The target is a quercetin dioxygenase-like cupin family protein from Actinomycetes, or possibly one domain of it.

Target sequence: MNATDPANAADSAAGPDATVATDPAGQMTVLDLISDAPAPDPSRDRGAVHRHHSGDGANIITFSFAPGQSWPDHEAAHPITVQCLAGTLEFTVGERTVRLDPGVIVHLPAHVRHAVAAPADAGEPVNLLLLTMLT

Starting minibinder sequence: MIAYVDVVNKKGEPYRVKIDIAYWPRRGYYSLNIDVRDKDGYIVDHPYYESKSLLELLRKAEAVIEKVRQ

Backbone model:
Amino acid sequence: MNATDPANAADSAAGPDATVATDPAGQMTVLDLISDAPAPDPSRDRGAVHRHHSGDGANIITFSFAPGQSWPDHEAAHPITVQCLAGTLEFTVGERTVRLDPGVIVHLPAHVRHAVAAPADAGEPVNLLLLTMLT
Amino acid sequence: MIAYVDVVNKKGEPYRVKIDIAYWPRRGYYSLNIDVRDKDGYIVDHPYYESKSLLELLRKAEAVIEKVRQ
């Protein structure tokens, strides 16, 4: 058995950066969104943002909110889905606010204005949003 | 291609703008991902664009840099 055969050297346990930089086939990208979530700075109004993946039909982004933090009213040029991975988050379009409980996912068409916030009384220090932009 | 542009706004506040342009053969377009980081490394803006025209994306990147300079 030839352990160094290029055909059998499919994606190793290397992180996303190593896969993107050195993998000519561009196969499976594995992301640990909880582990790699950004740390929010509670002294700021806005949550922290981390771009985990960009390419080939999707951008995968997380936002981390301390209680009371938000990303205010804005829009994306592409459809998005959003869901809460941890803690408590509220998602607002126009006058409608939805709590992103476990199992809830929201889809928005391109150019729909929206806002996200962790309530000021959120019980967890980090409230984590997954945003997938459909490109 | 990844490029970094260090920008100081009119109030003297430093920012680092990361510009990441890639071509996606299966999609047939270029993507532009921009991260605008303040002095503490906190992302304060993160726009995304795509276009079949690389020149159009470079113009959008310059517009973001100019917005930061304000």

All structures and binding outcomes described here are computational predictions, and none comes from an assay.

The first step makes two changes in a binder loop, R26Y and R27L, and the predicted effect is strongly negative. In the starting design, R26 forms a salt bridge with target D56, while R27 lies against target D56 and G57 and hydrogen bonds to the backbone of target T135. Neither replacement holds a steady contact. Removing positive charge beside an aspartate is a plausible cause, although the cost cannot be divided between the changes. The starting design remains the running best.

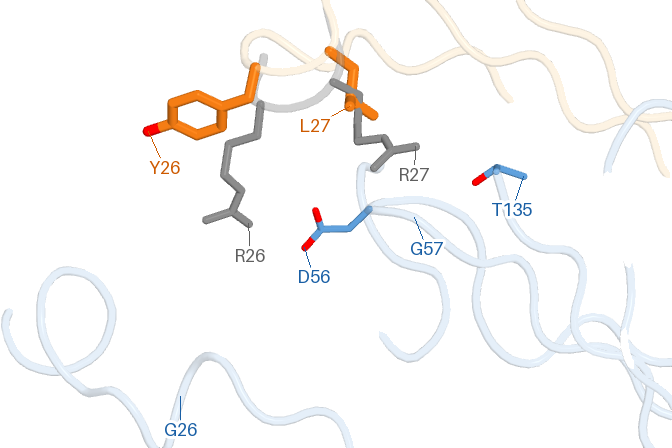
R26Y and R27L near target D56, G57 and T135, with old side chains in gray, new ones in orange and target residues in blue. Here and below, any dashes link polar atoms that lie close in one sampled model; the description keeps to bonds found in a majority of the models.

Step 2 tries R27E alone, which is predicted to diminish binding. The glutamate keeps none of the arginine's contacts, and neighboring binder R26 also loses its salt bridge with target D56. An acidic side chain probably repels that aspartate and unsettles the loop. The change is dropped.

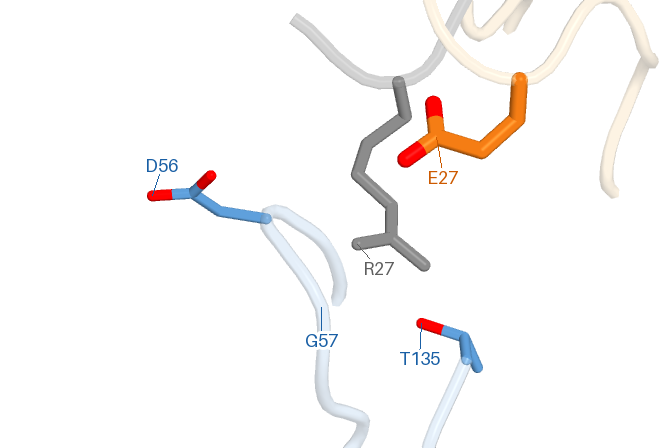
R27E with target D56, G57 and T135.

In step 3, Y42R in another binder loop is expected to reduce affinity sharply. The tyrosine nestles against target D41, R44, G47 and A48 and hydrogen bonds to the target backbone at D41, R46, G47 and A48. The arginine variant cannot be placed reliably on the target, so its contacts are unknown, but a flexible, positive side chain seems a poor substitute for a ring beside target R44. Y42 stays.

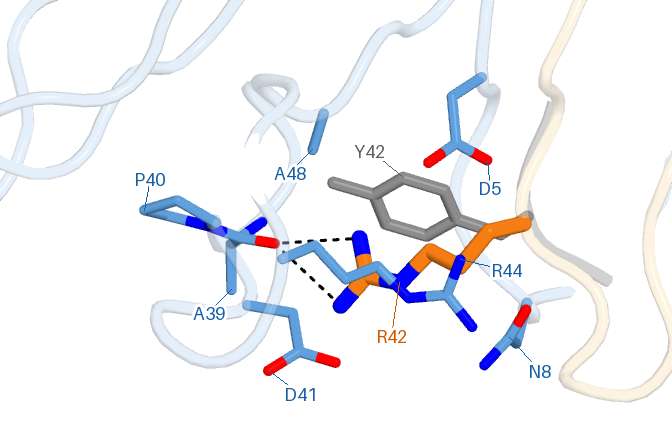
Y42R with target residues including A39, P40, D41, R44 and A48.

Step 4 puts valine at the same position, Y42V, and is predicted to destabilize the complex severely. Again no dependable bound arrangement emerges. Valine is uncharged, so repulsion cannot account for both results, and its short, branched side chain probably fails to fill the tyrosine's space. The running best is unchanged.

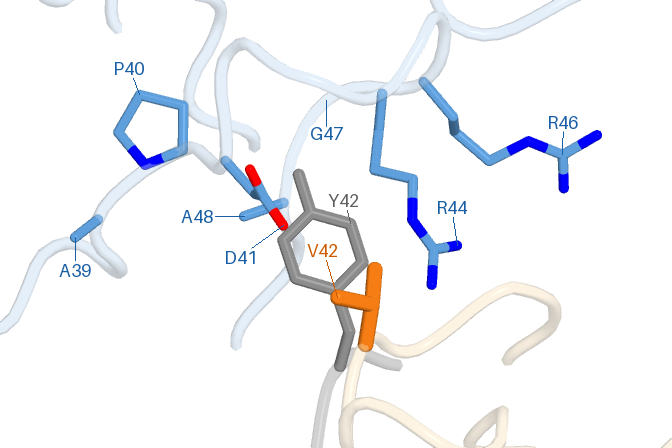
Y42V beside target D41, R44, R46, G47 and A48.

Step 5 introduces H46L in a binder loop and is predicted to boost binding. The histidine rests against target V49, F63 and W71, whereas the leucine rests against target R51 and I61, keeping the backbone hydrogen bond to R51. A nonpolar side chain may suit this largely hydrophobic strand surface better than a polar ring. The gain comes even though target R51 loses a backbone hydrogen bond with binder I34 and a salt bridge with binder D35. H46L is carried forward.

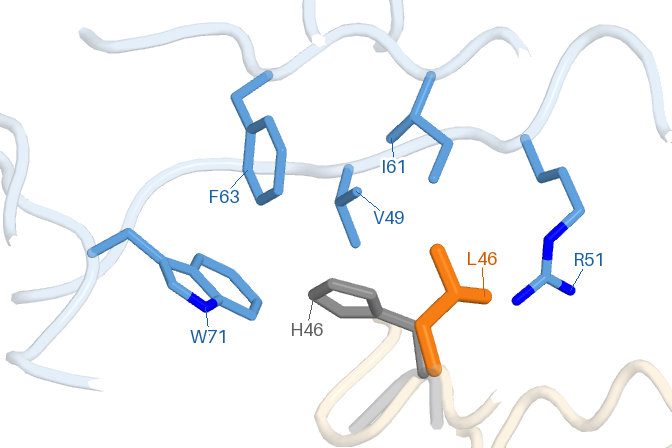
H46L among target V49, R51, I61, F63 and W71.

In step 6, W24R on the binder's second strand is expected to enhance affinity. The tryptophan lies over target S54, G55 and D56, while the arginine hydrogen bonds to both the side chain and the backbone of S54. This polar patch, with an aspartate close by, appears to suit a positive hydrogen-bond donor better than a bulky ring. The running best now carries H46L and W24R.

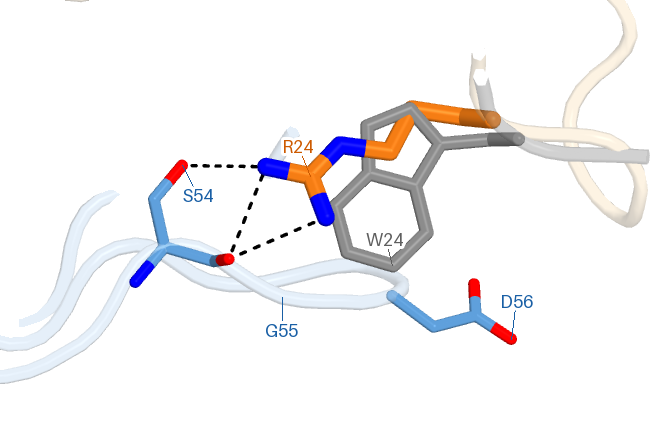
W24R with target S54, G55 and D56.

Step 7 makes D20E on the same strand, and the predicted effect is neutral. Neither acid is in steady contact with the target, so the extra length has little to act on. Binder R24 picks up a contact with target G55 without evident benefit, and the change is not kept.

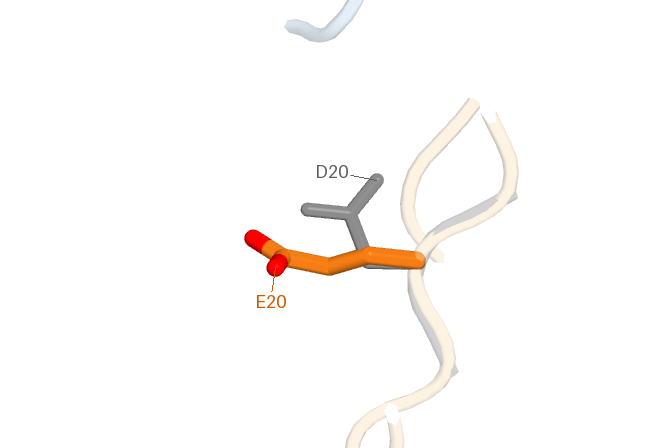
D20E, with the old binder laid onto the new pose and no target residue near enough to be drawn.

In step 8, Y42F leaves predicted binding about the same. Phenylalanine lacks the hydroxyl and makes none of the tyrosine's hydrogen bonds to the target backbone, yet it still sits against target D41, R44 and A48. This suggests that the ring supplies most of the position's value, however important the hydrogen bonds look in the structure. The running best keeps tyrosine.

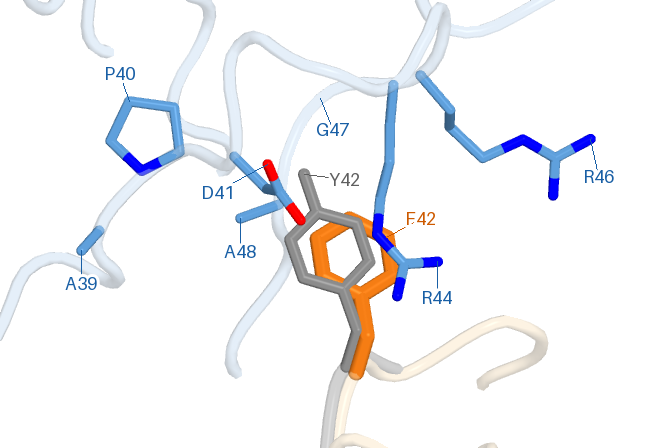
Y42F beside target P40, D41, R44, R46, G47 and A48.

Step 9 combines I34L on the binder's third strand with E50I on its fourth, and the predicted effect is negative. Binder position 34 only grazes target R51 with either side chain. At position 50, isoleucine still touches target H78 but cannot make the glutamate's hydrogen bond to it. Neither change is tested alone, so the cause could lie with either one, and both are discarded.

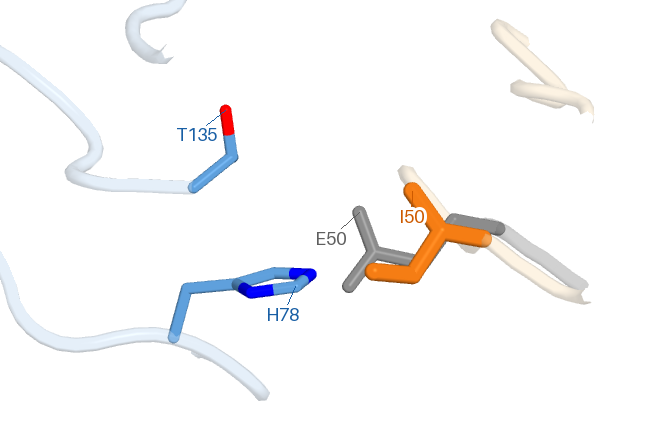
E50I with target H78 and T135.

Step 10 pairs S31V on the third strand with E50A, and expected affinity is essentially unchanged. Binder position 31 has no steady target contact before or after, the alanine gives up the contact with target H78, and the binder shifts on the target. The hydrogen bond to H78 thus seems dispensable, at least in this setting, and its loss alone is an unlikely explanation for step 9. Neither change is adopted.

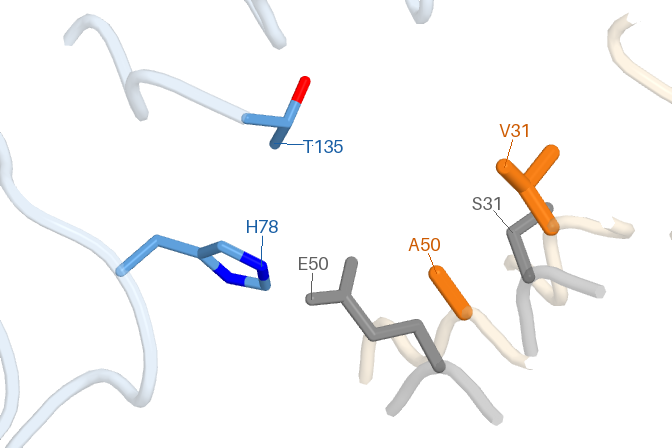
S31V and E50A with target H78 and T135.

In step 11, L46A is predicted to destabilize the complex greatly. In the running best, the leucine presses against target V49, R51 and I61. Alanine retains only the backbone hydrogen bond to R51, and the return of the salt bridge between binder D35 and target R51 does not compensate. Together with step 5, this points to nonpolar bulk as the main contribution of binder position 46. Leucine stays.

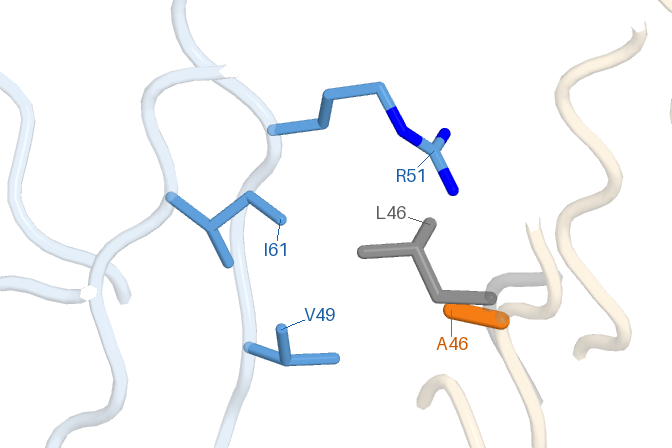
L46A with target V49, R51 and I61.

Step 12 tries Y42L, which is expected to reduce affinity. Leucine reaches target R44 and A48 but loses the contacts with target P40, D41 and G47, along with the hydrogen bonds to the backbone. Since phenylalanine is tolerated without those bonds, the likelier deficit is shape: a flat ring covers this site better than a branched aliphatic group. The change is set aside.

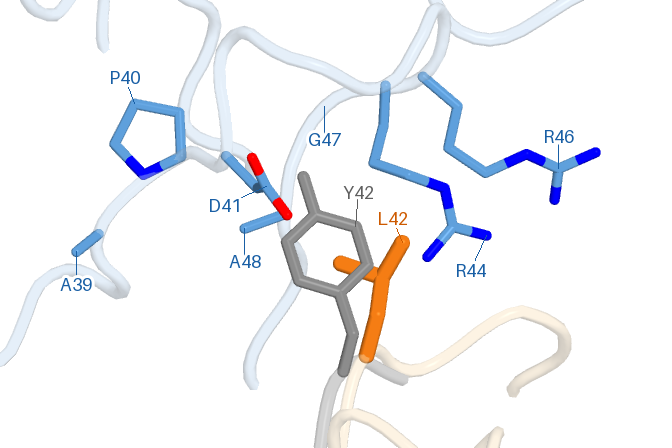
Y42L beside target P40, D41, R44, G47 and A48.

Step 13 alters the adjacent loop residue, I43F, and is predicted to diminish binding. Isoleucine sits firmly on target V49, whereas phenylalanine only brushes target V49, H50 and W71. Binder Y42 also loses its hydrogen bond to the backbone of target D41, and binder L46 trades target I61 for H50, although binder D35 regains its salt bridge with target R51. The larger ring seems to fit poorly and disturb its neighbors, and it is not retained.

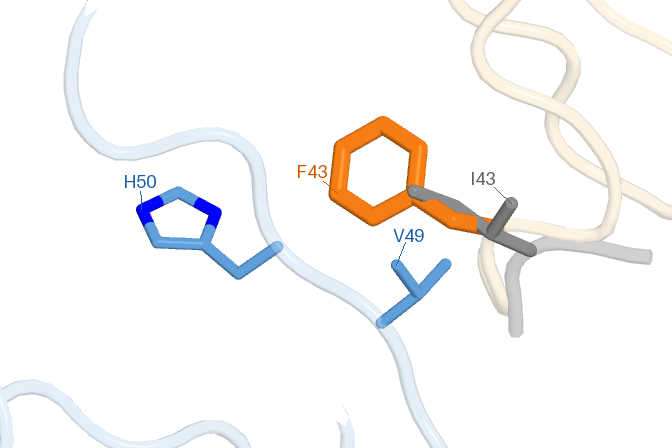
I43F with target V49 and H50.

For D38N in step 14, the predicted effect is strongly negative. This binder loop aspartate forms a salt bridge with target R44, which the asparagine scarcely reaches. Because the two side chains are so similar in size, the missing charge is the probable cause. Elsewhere, binder R24 loses a hydrogen bond to target S54, and binder R27 loses the salt bridge it makes with target D56 in the running best. D38 stays.

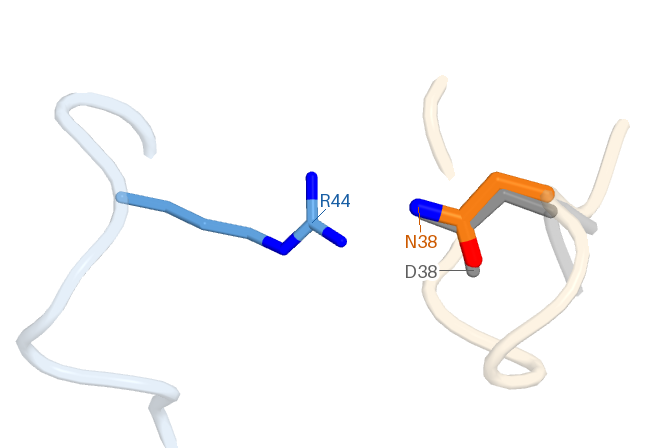
D38N with target R44.

Step 15 repeats Y42R, now alongside H46L and W24R, and is predicted to diminish binding steeply. This time the arginine can be placed: it hydrogen bonds to the backbone of target A39 and lies against target R44, bringing like charges together. The tyrosine's other contacts are gone. Repulsion probably compounds the loss of the ring, in line with step 3, and the change is again dropped.

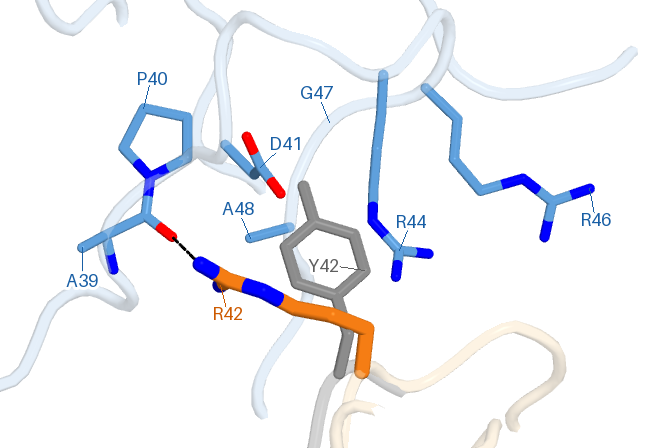
Y42R among target A39, P40, D41, R44, R46, G47 and A48.

In step 16, R26T has little effect on the predicted stability of the complex. Threonine replaces the salt bridge to target D56 with a hydrogen bond to the same residue. Positive charge at binder position 26 therefore appears optional while R27 is present and a polar contact survives, conditions that step 1 does not meet. The running best keeps R26.

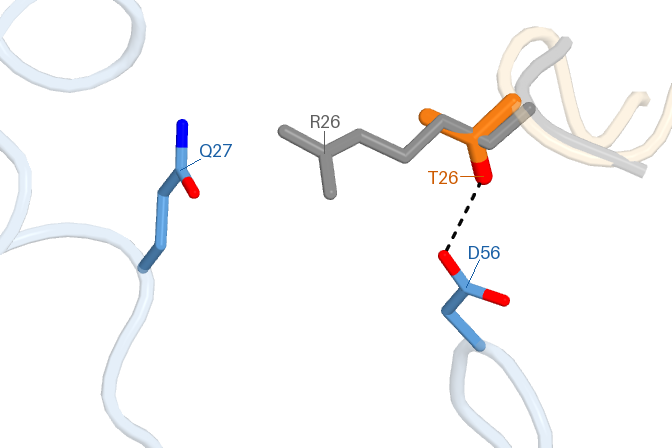
R26T with target Q27 and D56.

Step 17 joins I43V to Y48K on the binder's fourth strand, and the pair is expected to reduce affinity greatly. Valine preserves the contact with target V49. Lysine, like the tyrosine, lies against target N59, H78, M133 and T135, and it adds a hydrogen bond to target S54 and a backbone hydrogen bond to H78. Binder N33 exchanges a hydrogen bond with target R51 for one with N59, and binder E50 gains contact with target T135. These contacts do not explain so large a loss. A charged, slender side chain may replace the ring poorly, but neither change is isolated, and neither is kept.

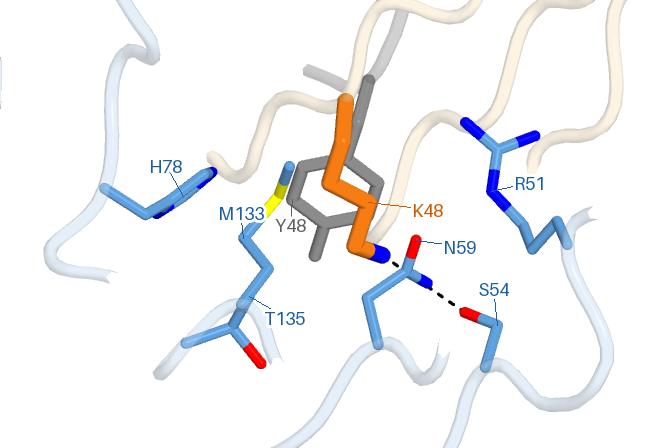
Y48K among target R51, S54, N59, H78, M133 and T135.

Step 18 combines V44L in a binder loop with L55E in the binder's helix, and the pair is predicted to stabilize the complex. The valine only skims target R46 and W71, while the leucine makes a backbone hydrogen bond to R46, as V44 does in the starting design. Binder R24 also gains contact with target G55, and binder position 55 has no steady target contact in either form. Leucine may seat the loop better, but an indirect effect of L55E cannot be excluded. Both changes are carried forward.

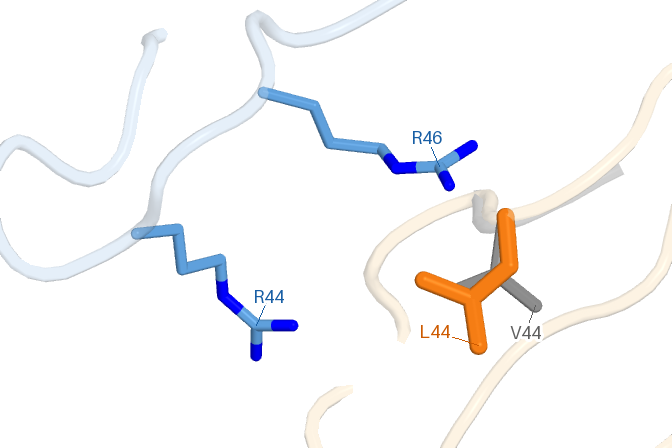
V44L with target R44 and R46.

The best design overall carries W24R, V44L, H46L and L55E. Together they are expected to enhance affinity greatly over the start, and the interface is predicted with confidence.

Final minibinder sequence: MIAYVDVVNKKGEPYRVKIDIAYRPRRGYYSLNIDVRDKDGYILDLPYYESKSLEELLRKAEAVIEKVRQ

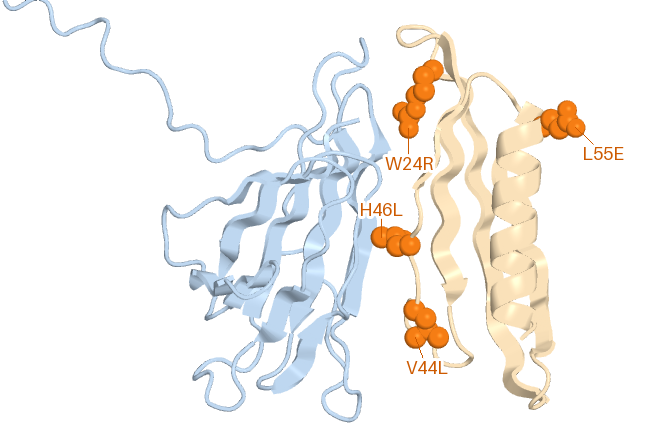
The whole final complex, with the target in pale blue, the binder in pale orange and the side chains changed by W24R, V44L, H46L and L55E as orange spheres.

The predictions favor a binder that meets the target loop around R44 with negative charge and a ring. Binder D38 and D40 both pair with that arginine, and neutralizing D38 is costly. Binder position 42 does best with tyrosine or phenylalanine, while leucine, and especially valine or arginine, should be avoided. Against target V49, R51 and I61, the favored binder residues are aliphatic: isoleucine over phenylalanine at 43, and leucine over histidine or alanine at 46. Binder L44 contributes a backbone hydrogen bond, though its benefit is seen only together with E55.

Near target S54 and D56, the predictions favor arginine at binder positions 24 and 27, with arginine or threonine at 26. They disfavor an acid at 27 and the joint replacement of R26 and R27 by tyrosine and leucine. Binder N33 hydrogen bonds to target R51 and S54 but is untested. Beside target H78 and M133, tyrosine is a safer choice than lysine at binder position 48, on the evidence of a paired change, whereas the hydrogen bond from binder E50 appears optional.